Sequence changes in a nanobody against the Moraxella plasmid stabilization protein

The target is the plasmid stabilization protein from Moraxella, possibly a single domain of it. The binder is a nanobody, and residues in both chains are numbered sequentially along the sequences given here.

Target sequence: MNNITYTVVYEPRVLDALTEISFYYAEKGGQELADKMFDNIVMQLDKLEFMPFGCQKTDFCEDIRRMVIKTPPYLAYYTVVETQVRILELIHASKDQDLIRQKYENF

The site on the target combines helical residues, among them P12, L15, D16, T19, S22, F23, D35, F38, D39 and V42, with a strand edge at T7, V8, V9 and Y10. It is therefore a greasy surface, rich in leucine and phenylalanine, dotted with acidic side chains. All structures and all changes in binding described below are computed, not measured.

Starting nanobody: QVQLQESGGGLVQAGGSLRLSCAASGSTSSIIAMGWYRQAPGKQREFVAISLKSYRYYAGSVKGRFTISRDNAKNTVYLQMNSLEPEDTAVYYCNVKTIYGDYWGQGTQVTVSA

Predicted structure:
Amino acid sequence: MNNITYTVVYEPRVLDALTEISFYYAEKGGQELADKMFDNIVMQLDKLEFMPFGCQKTDFCEDIRRMVIKTPPYLAYYTVVETQVRILELIHASKDQDLIRQKYENF
Amino acid sequence: QVQLQESGGGLVQAGGSLRLSCAASGSTSSIIAMGWYRQAPGKQREFVAISLKSYRYYAGSVKGRFTISRDNAKNTVYLQMNSLEPEDTAVYYCNVKTIYGDYWGQGTQVTVSA
Repeated sequence: MNNITYTVVYEPRVLDALTEISFYYAEKGGQELADKMFDNIVMQLDKLEFMPFGCQKTDFCEDIRRMVIKTPPYLAYYTVVETQVRILELIHASKDQDLIRQKYENF
Repeated sequence: QVQLQESGGGLVQAGGSLRLSCAASGSTSSIIAMGWYRQAPGKQREFVAISLKSYRYYAGSVKGRFTISRDNAKNTVYLQMNSLEPEDTAVYYCNVKTIYGDYWGQGTQVTVSA
């Protein structure tokens, strides 16, 4: 681990996804469950401040990495530019990932 | 529905500070997030900051200079903007996210002169 501090920033669509995830789990199991799932996602993403290069690169773009979040089951796609970690997408692990490939294959 | 009242915009010299406020009224019980977007002339509206549940998120260009805070009892969000630069000149829009969709304020002008 190097001593460089990274700043995690979110694309607006990821903030929208977090909002929808919260509403989904609140409907399924109430506010306490929604808060727990939301916090778990954010805690995983916060680790990128220290280990931005710890996740595997995608096979479609060398500059884009994928974090697997197991609980709840989500995939976060991100890129590292200088000292920023930009969270690009947050999608449910069951969704078809070809749309992400198409969007970012020429990133 | 949700009505939004923004205030605090104006003209300020580079290096200066402004504090924006946005008060939500009406059907506020479903609000999960309150925040700010901005739009400069000829540009697309861009994200600035949001208070989402207990978390605060910032655009990279304002992180460290801007601070968002929220008074849940008043359903009011604030944006403290320090170290303002001419590039911060824009109309700032309050945004509120609910289960029923987004609500937007009418906007408040912030102008930063050299």

In the starting model, CDR2 covers much of the site. The binder's Y57 lies against the target's Y10 and L15, L52 against F38, and Y55 against F38, D39 and V42, with a hydrogen bond to D39. K53 pairs with D35 and hydrogen-bonds to S22. I32 in CDR1 touches T19 and F23, while in CDR3 K97 forms a salt bridge with D16 and I99 meets F23. From the framework, F47 reaches P12 and L15, and K63 touches T7.

The first mutant is I32L/K53A/S54R. In the starting design, I32 contacts the target's T19 and F23, K53 holds D35 and S22 and also touches F38, and S54 has no lasting contact. The triple change is expected to reduce affinity. L32 keeps both of its predecessor's contacts and R54 gains a salt bridge with D39, but A53 retains only F38. The lost charge pairing at position 53 probably contributes, though the changes are not separated here. The starting design remains the best so far.

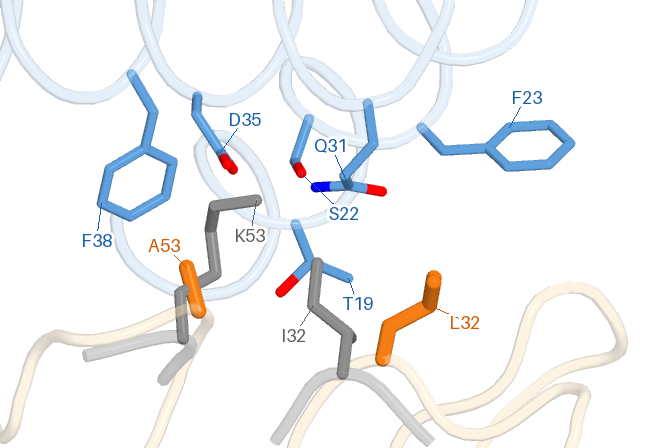
Close-up of I32L and K53A, with the old side chains gray, the new ones orange and target residues including T19, F23, D35 and F38 blue. In every panel, a dashed line is a polar contact in that particular model; the text counts only contacts that most of the models share.

The next mutant, Y57N/I99W, alters two hydrophobic contacts: Y57 with the target's Y10 and L15, and I99 with F23. It is predicted to diminish binding severely. The model no longer places the binder reliably, so no new contacts can be read. Asparagine is small and polar, which may suit the greasy patch poorly, but the share of each change is unknown.

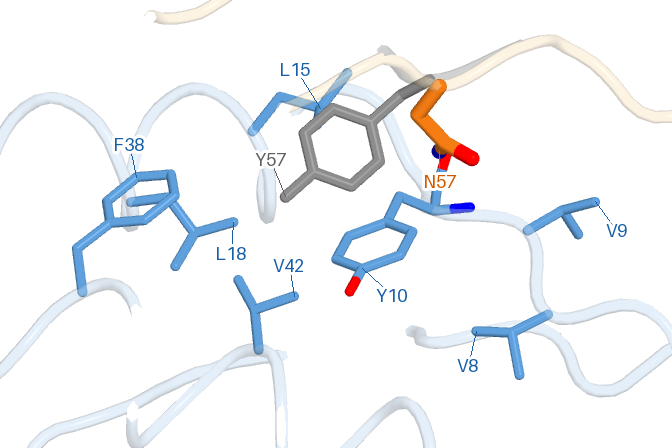
Close-up of Y57N, laid onto the earlier design's pose, near the target's Y10, L15 and F38.

Y58M changes a CDR2 residue that only grazes the target's V9. Even so, this single change is expected to reduce affinity greatly, and the predicted complex loses its definition. The slight contact of Y58 does not explain so large an effect.

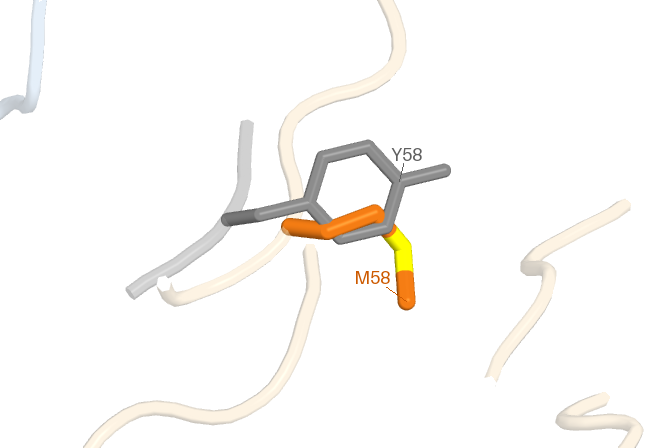
Close-up of Y58M, where no target residue is close enough to be drawn.

I50L/Y55K/K97N touches three contact positions at once. I50 rests on the target's L15, Y55 on F38, D39 and V42 with a hydrogen bond to D39, and K97 pairs with D16. A large loss of binding is predicted, again without a dependable arrangement at the interface. Replacing K97 with neutral asparagine removes a charge that complements D16, a plausible part of the loss, but nothing here isolates it.

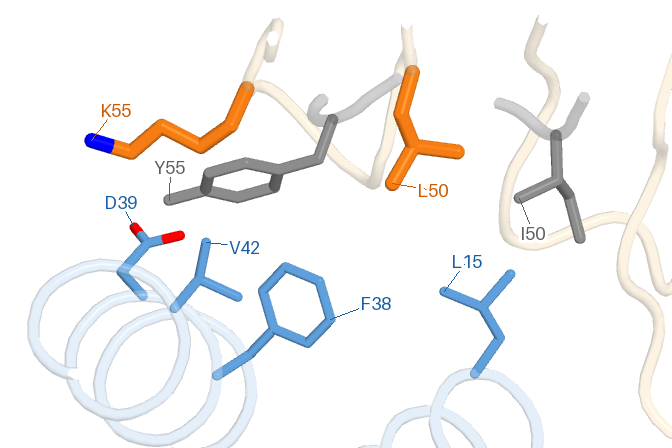
Close-up of I50L and Y55K, with the target's L15, F38, D39 and V42.

In Y55W/T98P, the tyrosine that touches F38, D39 and V42 gives way to tryptophan, and T98, which has only a faint contact with F23, becomes proline. Predicted binding is essentially unchanged, and the starting design is kept. W55 spreads over the target's Y10, L15, L18, F38 and V42 but loses the hydrogen bond to D39. Y57 gains contact with V9 and a hydrogen bond to the backbone of Y10, whereas F47, K53 and K63 each lose a contact. These gains and losses may offset one another.

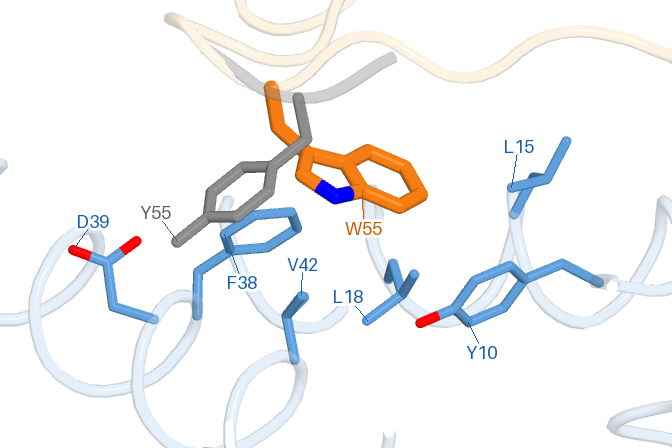
Close-up of Y55W, with target residues including Y10, L15, F38 and D39.

K97R swaps one positively charged side chain for another at the salt bridge with the target's D16. The mutant is expected to leave affinity about where it was, so it is not carried forward. R97 still pairs with D16, consistent with the preserved charge.

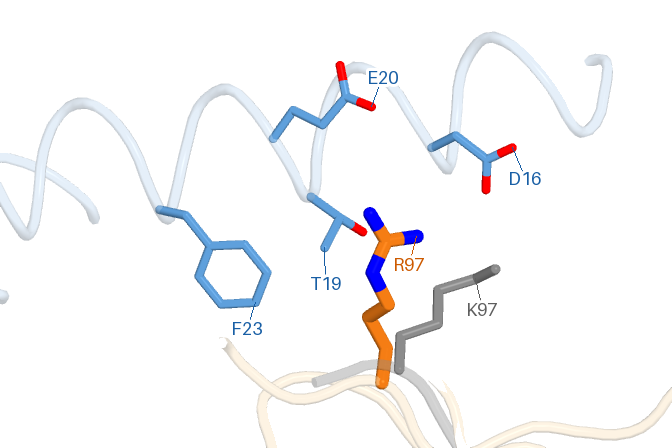
Close-up of K97R, with the target's D16, T19, E20 and F23.

Y57R tests the tyrosine against Y10 and L15 by itself. The change is predicted to diminish binding strongly, and the model offers no trustworthy pose. Here the effect belongs to position 57 alone: a charged arginine probably fits badly where an aromatic ring lies against a largely hydrophobic surface.

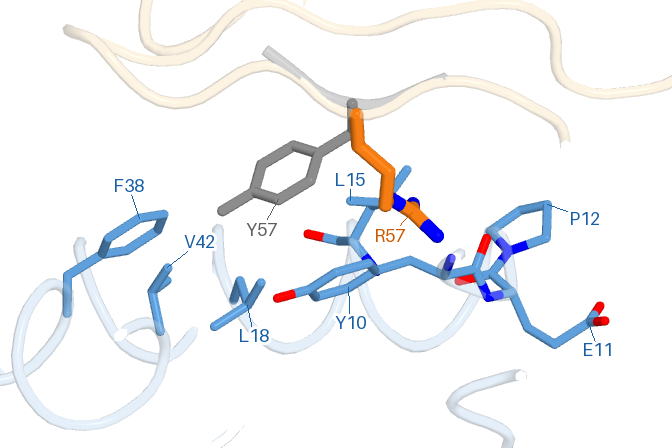
Close-up of Y57R, laid onto the earlier design's pose, with target residues including Y10, L15 and F38.

L52A/Y57Q/I99Y alters the leucine on F38, the tyrosine on Y10 and L15, and the isoleucine on F23. Affinity is expected to fall sharply, with the binder's position left uncertain. Alanine offers less hydrophobic surface than leucine, and glutamine lacks an aromatic ring; either could contribute, but the three changes cannot be told apart.

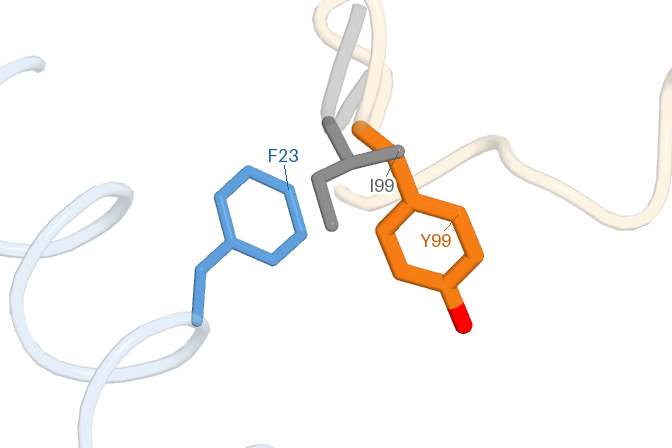
Close-up of I99Y, laid onto the earlier design's pose, near the target's F23.

S54R/I99P pairs a CDR2 serine that has no lasting contact with a CDR3 isoleucine that touches F23. This mutant is predicted to boost binding, and it becomes the best design so far. R54 forms a salt bridge with the target's D39, and P99 still touches F23. I50 loses L15 and K53 loses its packing against D35, though not its salt bridge there. The new charge pairing is a likely contributor, but the proline's part is not isolated.

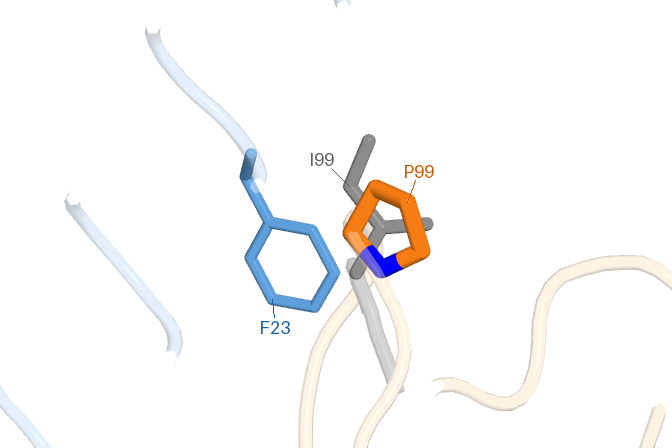
Close-up of I99P, with the target's F23.

K53N is made on that new background, where K53 hydrogen-bonds to S22, pairs with D35 and touches F38. The single change is expected to reduce affinity heavily, and no reliable interface emerges. Asparagine is shorter and uncharged, so it cannot replace the salt bridge with the target's D35.

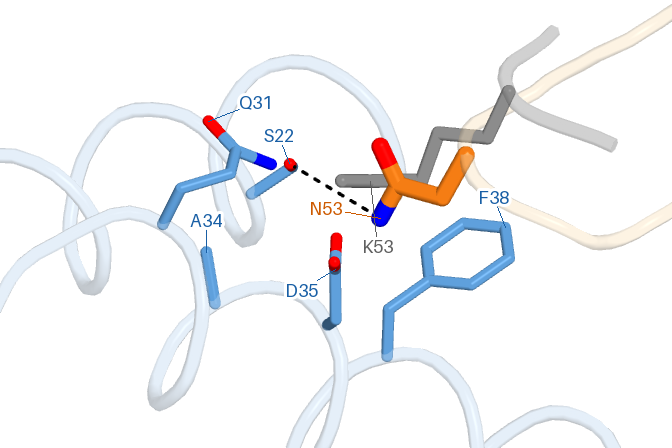
Close-up of K53N, with target residues including S22, D35 and F38.

Y58W returns to the neighbor of position 57, which in the current best design has no steady contact with the target. Predicted binding barely moves, and the design is not adopted. W58 makes no steady contact either; it does keep an aromatic side chain, unlike methionine at the same position.

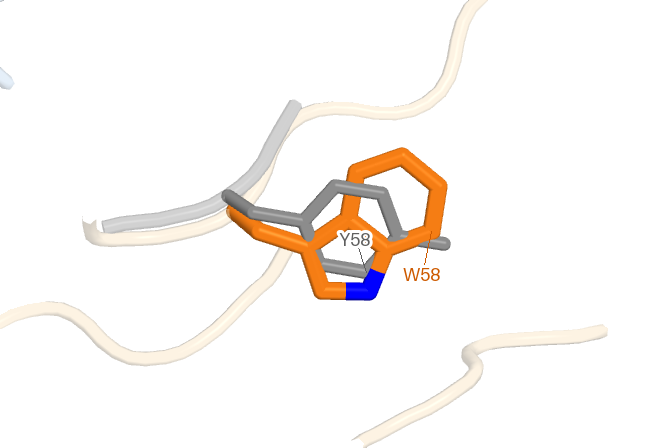
Close-up of Y58W, where no target residue is close enough to be drawn.

Y57F removes only the hydroxyl group from the tyrosine that lies on Y10 and L15. The mutant is expected to enhance affinity and is carried forward as the best design so far. F57 keeps both contacts, while the binder's K63 gains a hydrogen bond to the backbone of the target's V8. A less polar ring may simply suit this hydrophobic patch better.

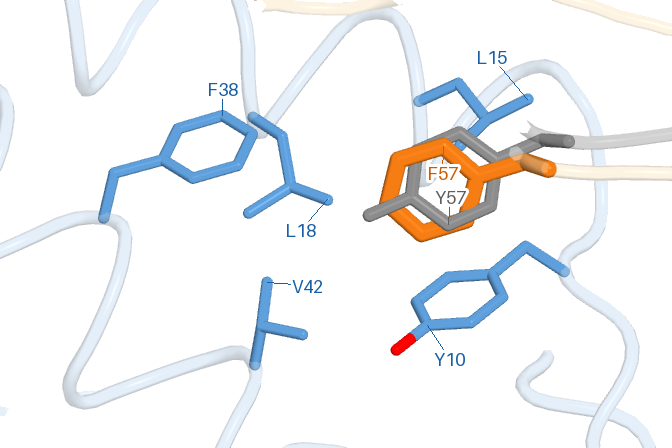
Close-up of Y57F, with target residues including Y10, L15 and F38.

T98K places a positive charge in CDR3, where threonine only brushes F23. It is predicted to make no real difference to binding, and the best design so far stands. K98 also just brushes F23, so the added charge finds no partner.

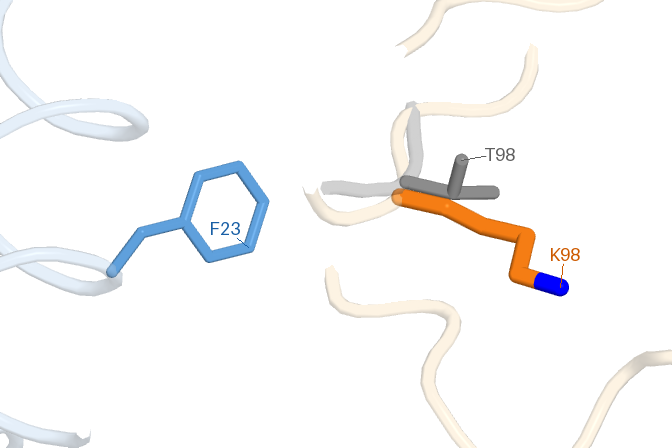
Close-up of T98K, with the target's F23.

K53A/K97R/T98K combines the loss of the lysine that serves D35, S22 and F38 with an arginine at the D16 salt bridge and a lysine near F23. The mutant is expected to reduce affinity. R97 keeps D16 and adds T19, and F57 reaches F38, but A53 touches only F38. Losing the positive charge opposite D35 is the probable cost, though three changes are mixed.

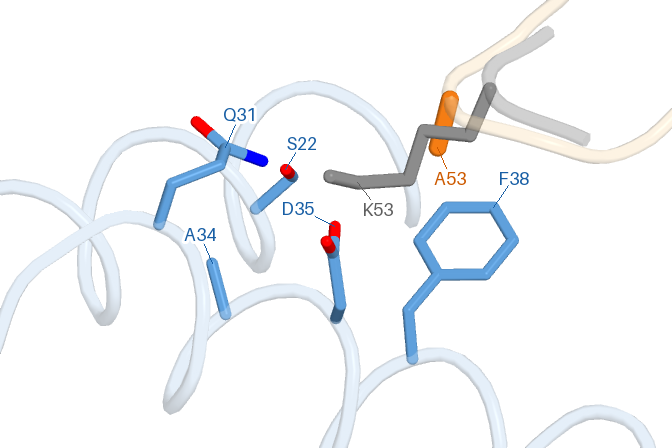
Close-up of K53A in the triple mutant, with target residues including S22, D35 and F38.

K53A/T98K leaves K97 in place and again removes the lysine that binds D35 and S22. Binding is predicted to diminish here too. A53 holds only F38, K98 has no steady contact, and F57 again gains F38. Since T98K alone is nearly neutral in this same background, the loss points to K53A, in line with the missing charge.

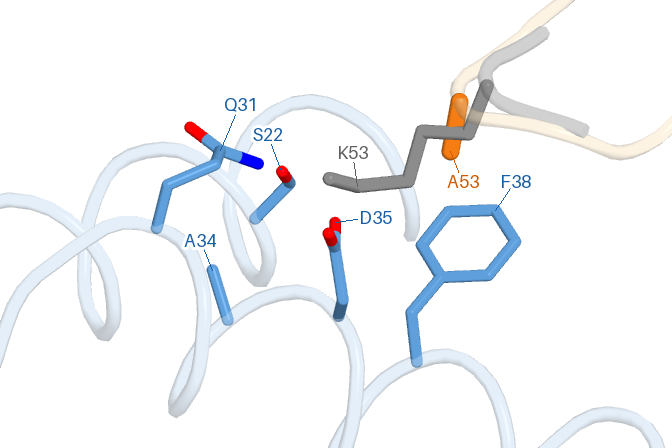
Close-up of K53A in the double mutant, with target residues including S22, D35 and F38.

A33G/K97R/Y100S changes two residues without steady target contacts, A33 and Y100, together with the lysine paired with D16. It is predicted to boost binding, and it becomes the best design so far. R97 keeps the salt bridge with D16, touches and hydrogen-bonds to T19, and also hydrogen-bonds to the backbone of L15. I32 gains T19 while L52 loses it. Arginine's larger polar group may support the extra bonds, but the contributions of G33 and S100 remain unknown.

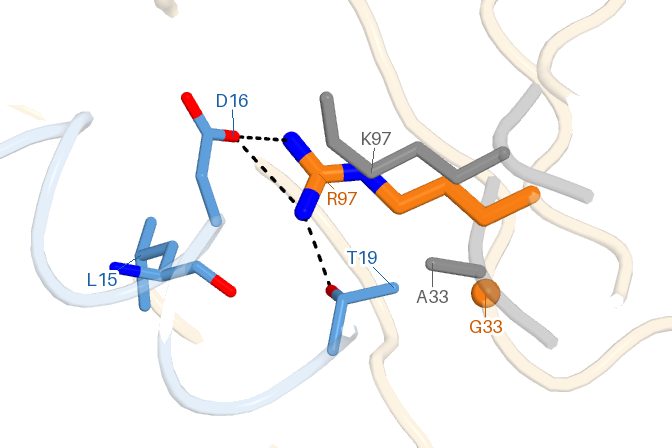
Close-up of A33G and K97R, with the target's L15, D16 and T19.

R54H/R97N alters both arginines of this design: R54, paired with D39, and R97, which holds D16, T19 and the backbone of L15. The double change is expected to reduce affinity drastically, so neither is kept. H54 scarcely meets D39, N97 has only faint contacts with T19 and F23, and K63 loses T7. The loss of two salt bridges is the likeliest reason, without showing which matters more.

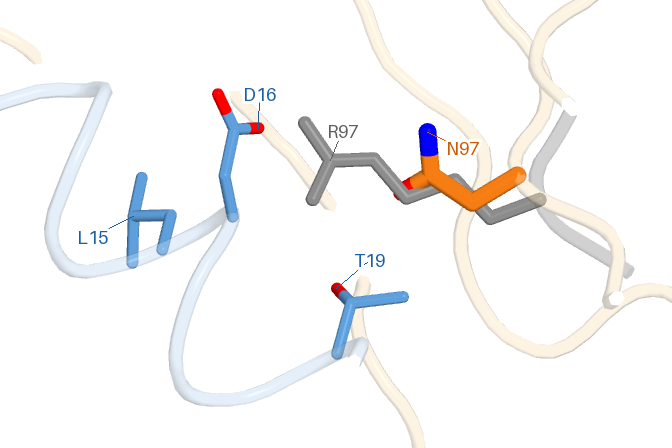
Close-up of R97N, with the target's L15, D16 and T19.

The overall best design is therefore the A33G/K97R/Y100S mutant, which also carries S54R, I99P and Y57F. It is predicted to bind far more strongly than the starting nanobody.

Final nanobody: QVQLQESGGGLVQAGGSLRLSCAASGSTSSIIGMGWYRQAPGKQREFVAISLKRYRFYAGSVKGRFTISRDNAKNTVYLQMNSLEPEDTAVYYCNVRTPSGDYWGQGTQVTVSA

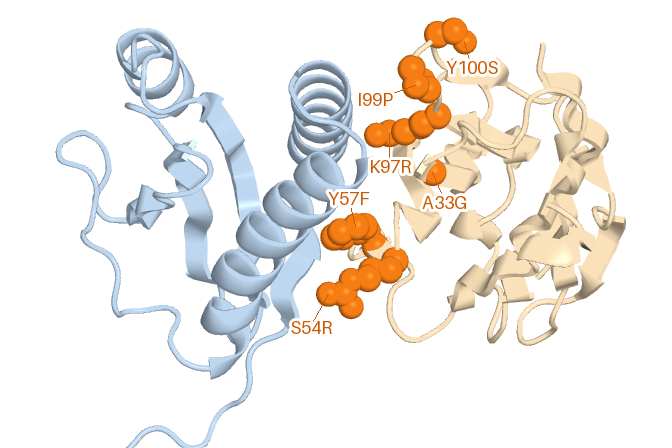
The whole final complex, with the target pale blue, the binder pale orange and the side chains that differ from the start shown as orange spheres.

Taken together, the predictions favor a binder that pairs a hydrophobic CDR2 surface with well-placed positive charges. Position 57 needs an aromatic side chain against the target's Y10 and L15: phenylalanine is favored over tyrosine, arginine alone is strongly disfavored, and asparagine and glutamine appear only in failing combinations. Position 53 favors lysine, which serves D35 and S22; asparagine there is costly, and alanine accompanies a loss each time.

At position 97, a positive charge facing D16 is favored. Lysine and arginine are about equal when swapped alone, and asparagine occurs only in multiple changes with large predicted losses. Arginine at position 54 can reach D39, but it does not rescue the mutant that also carries K53A and I32L, and its own benefit is never isolated. Position 55 tolerates tryptophan in place of tyrosine, at least alongside T98P, while lysine appears only in a poor triple mutant.

Around F23, I32 and P99 supply compact hydrophobic contacts; tryptophan and tyrosine at position 99 occur only in mutants that fare badly for reasons that may lie elsewhere. L52 on F38 and F47 on P12 and L15 complete the greasy surface, although neither is tested alone. Position 58 calls for caution: tryptophan is tolerated and methionine is not, even though the residue hardly meets the target. The main things to avoid are polar or charged side chains at position 57 and the loss of positive charge opposite D35 and, more tentatively, D16.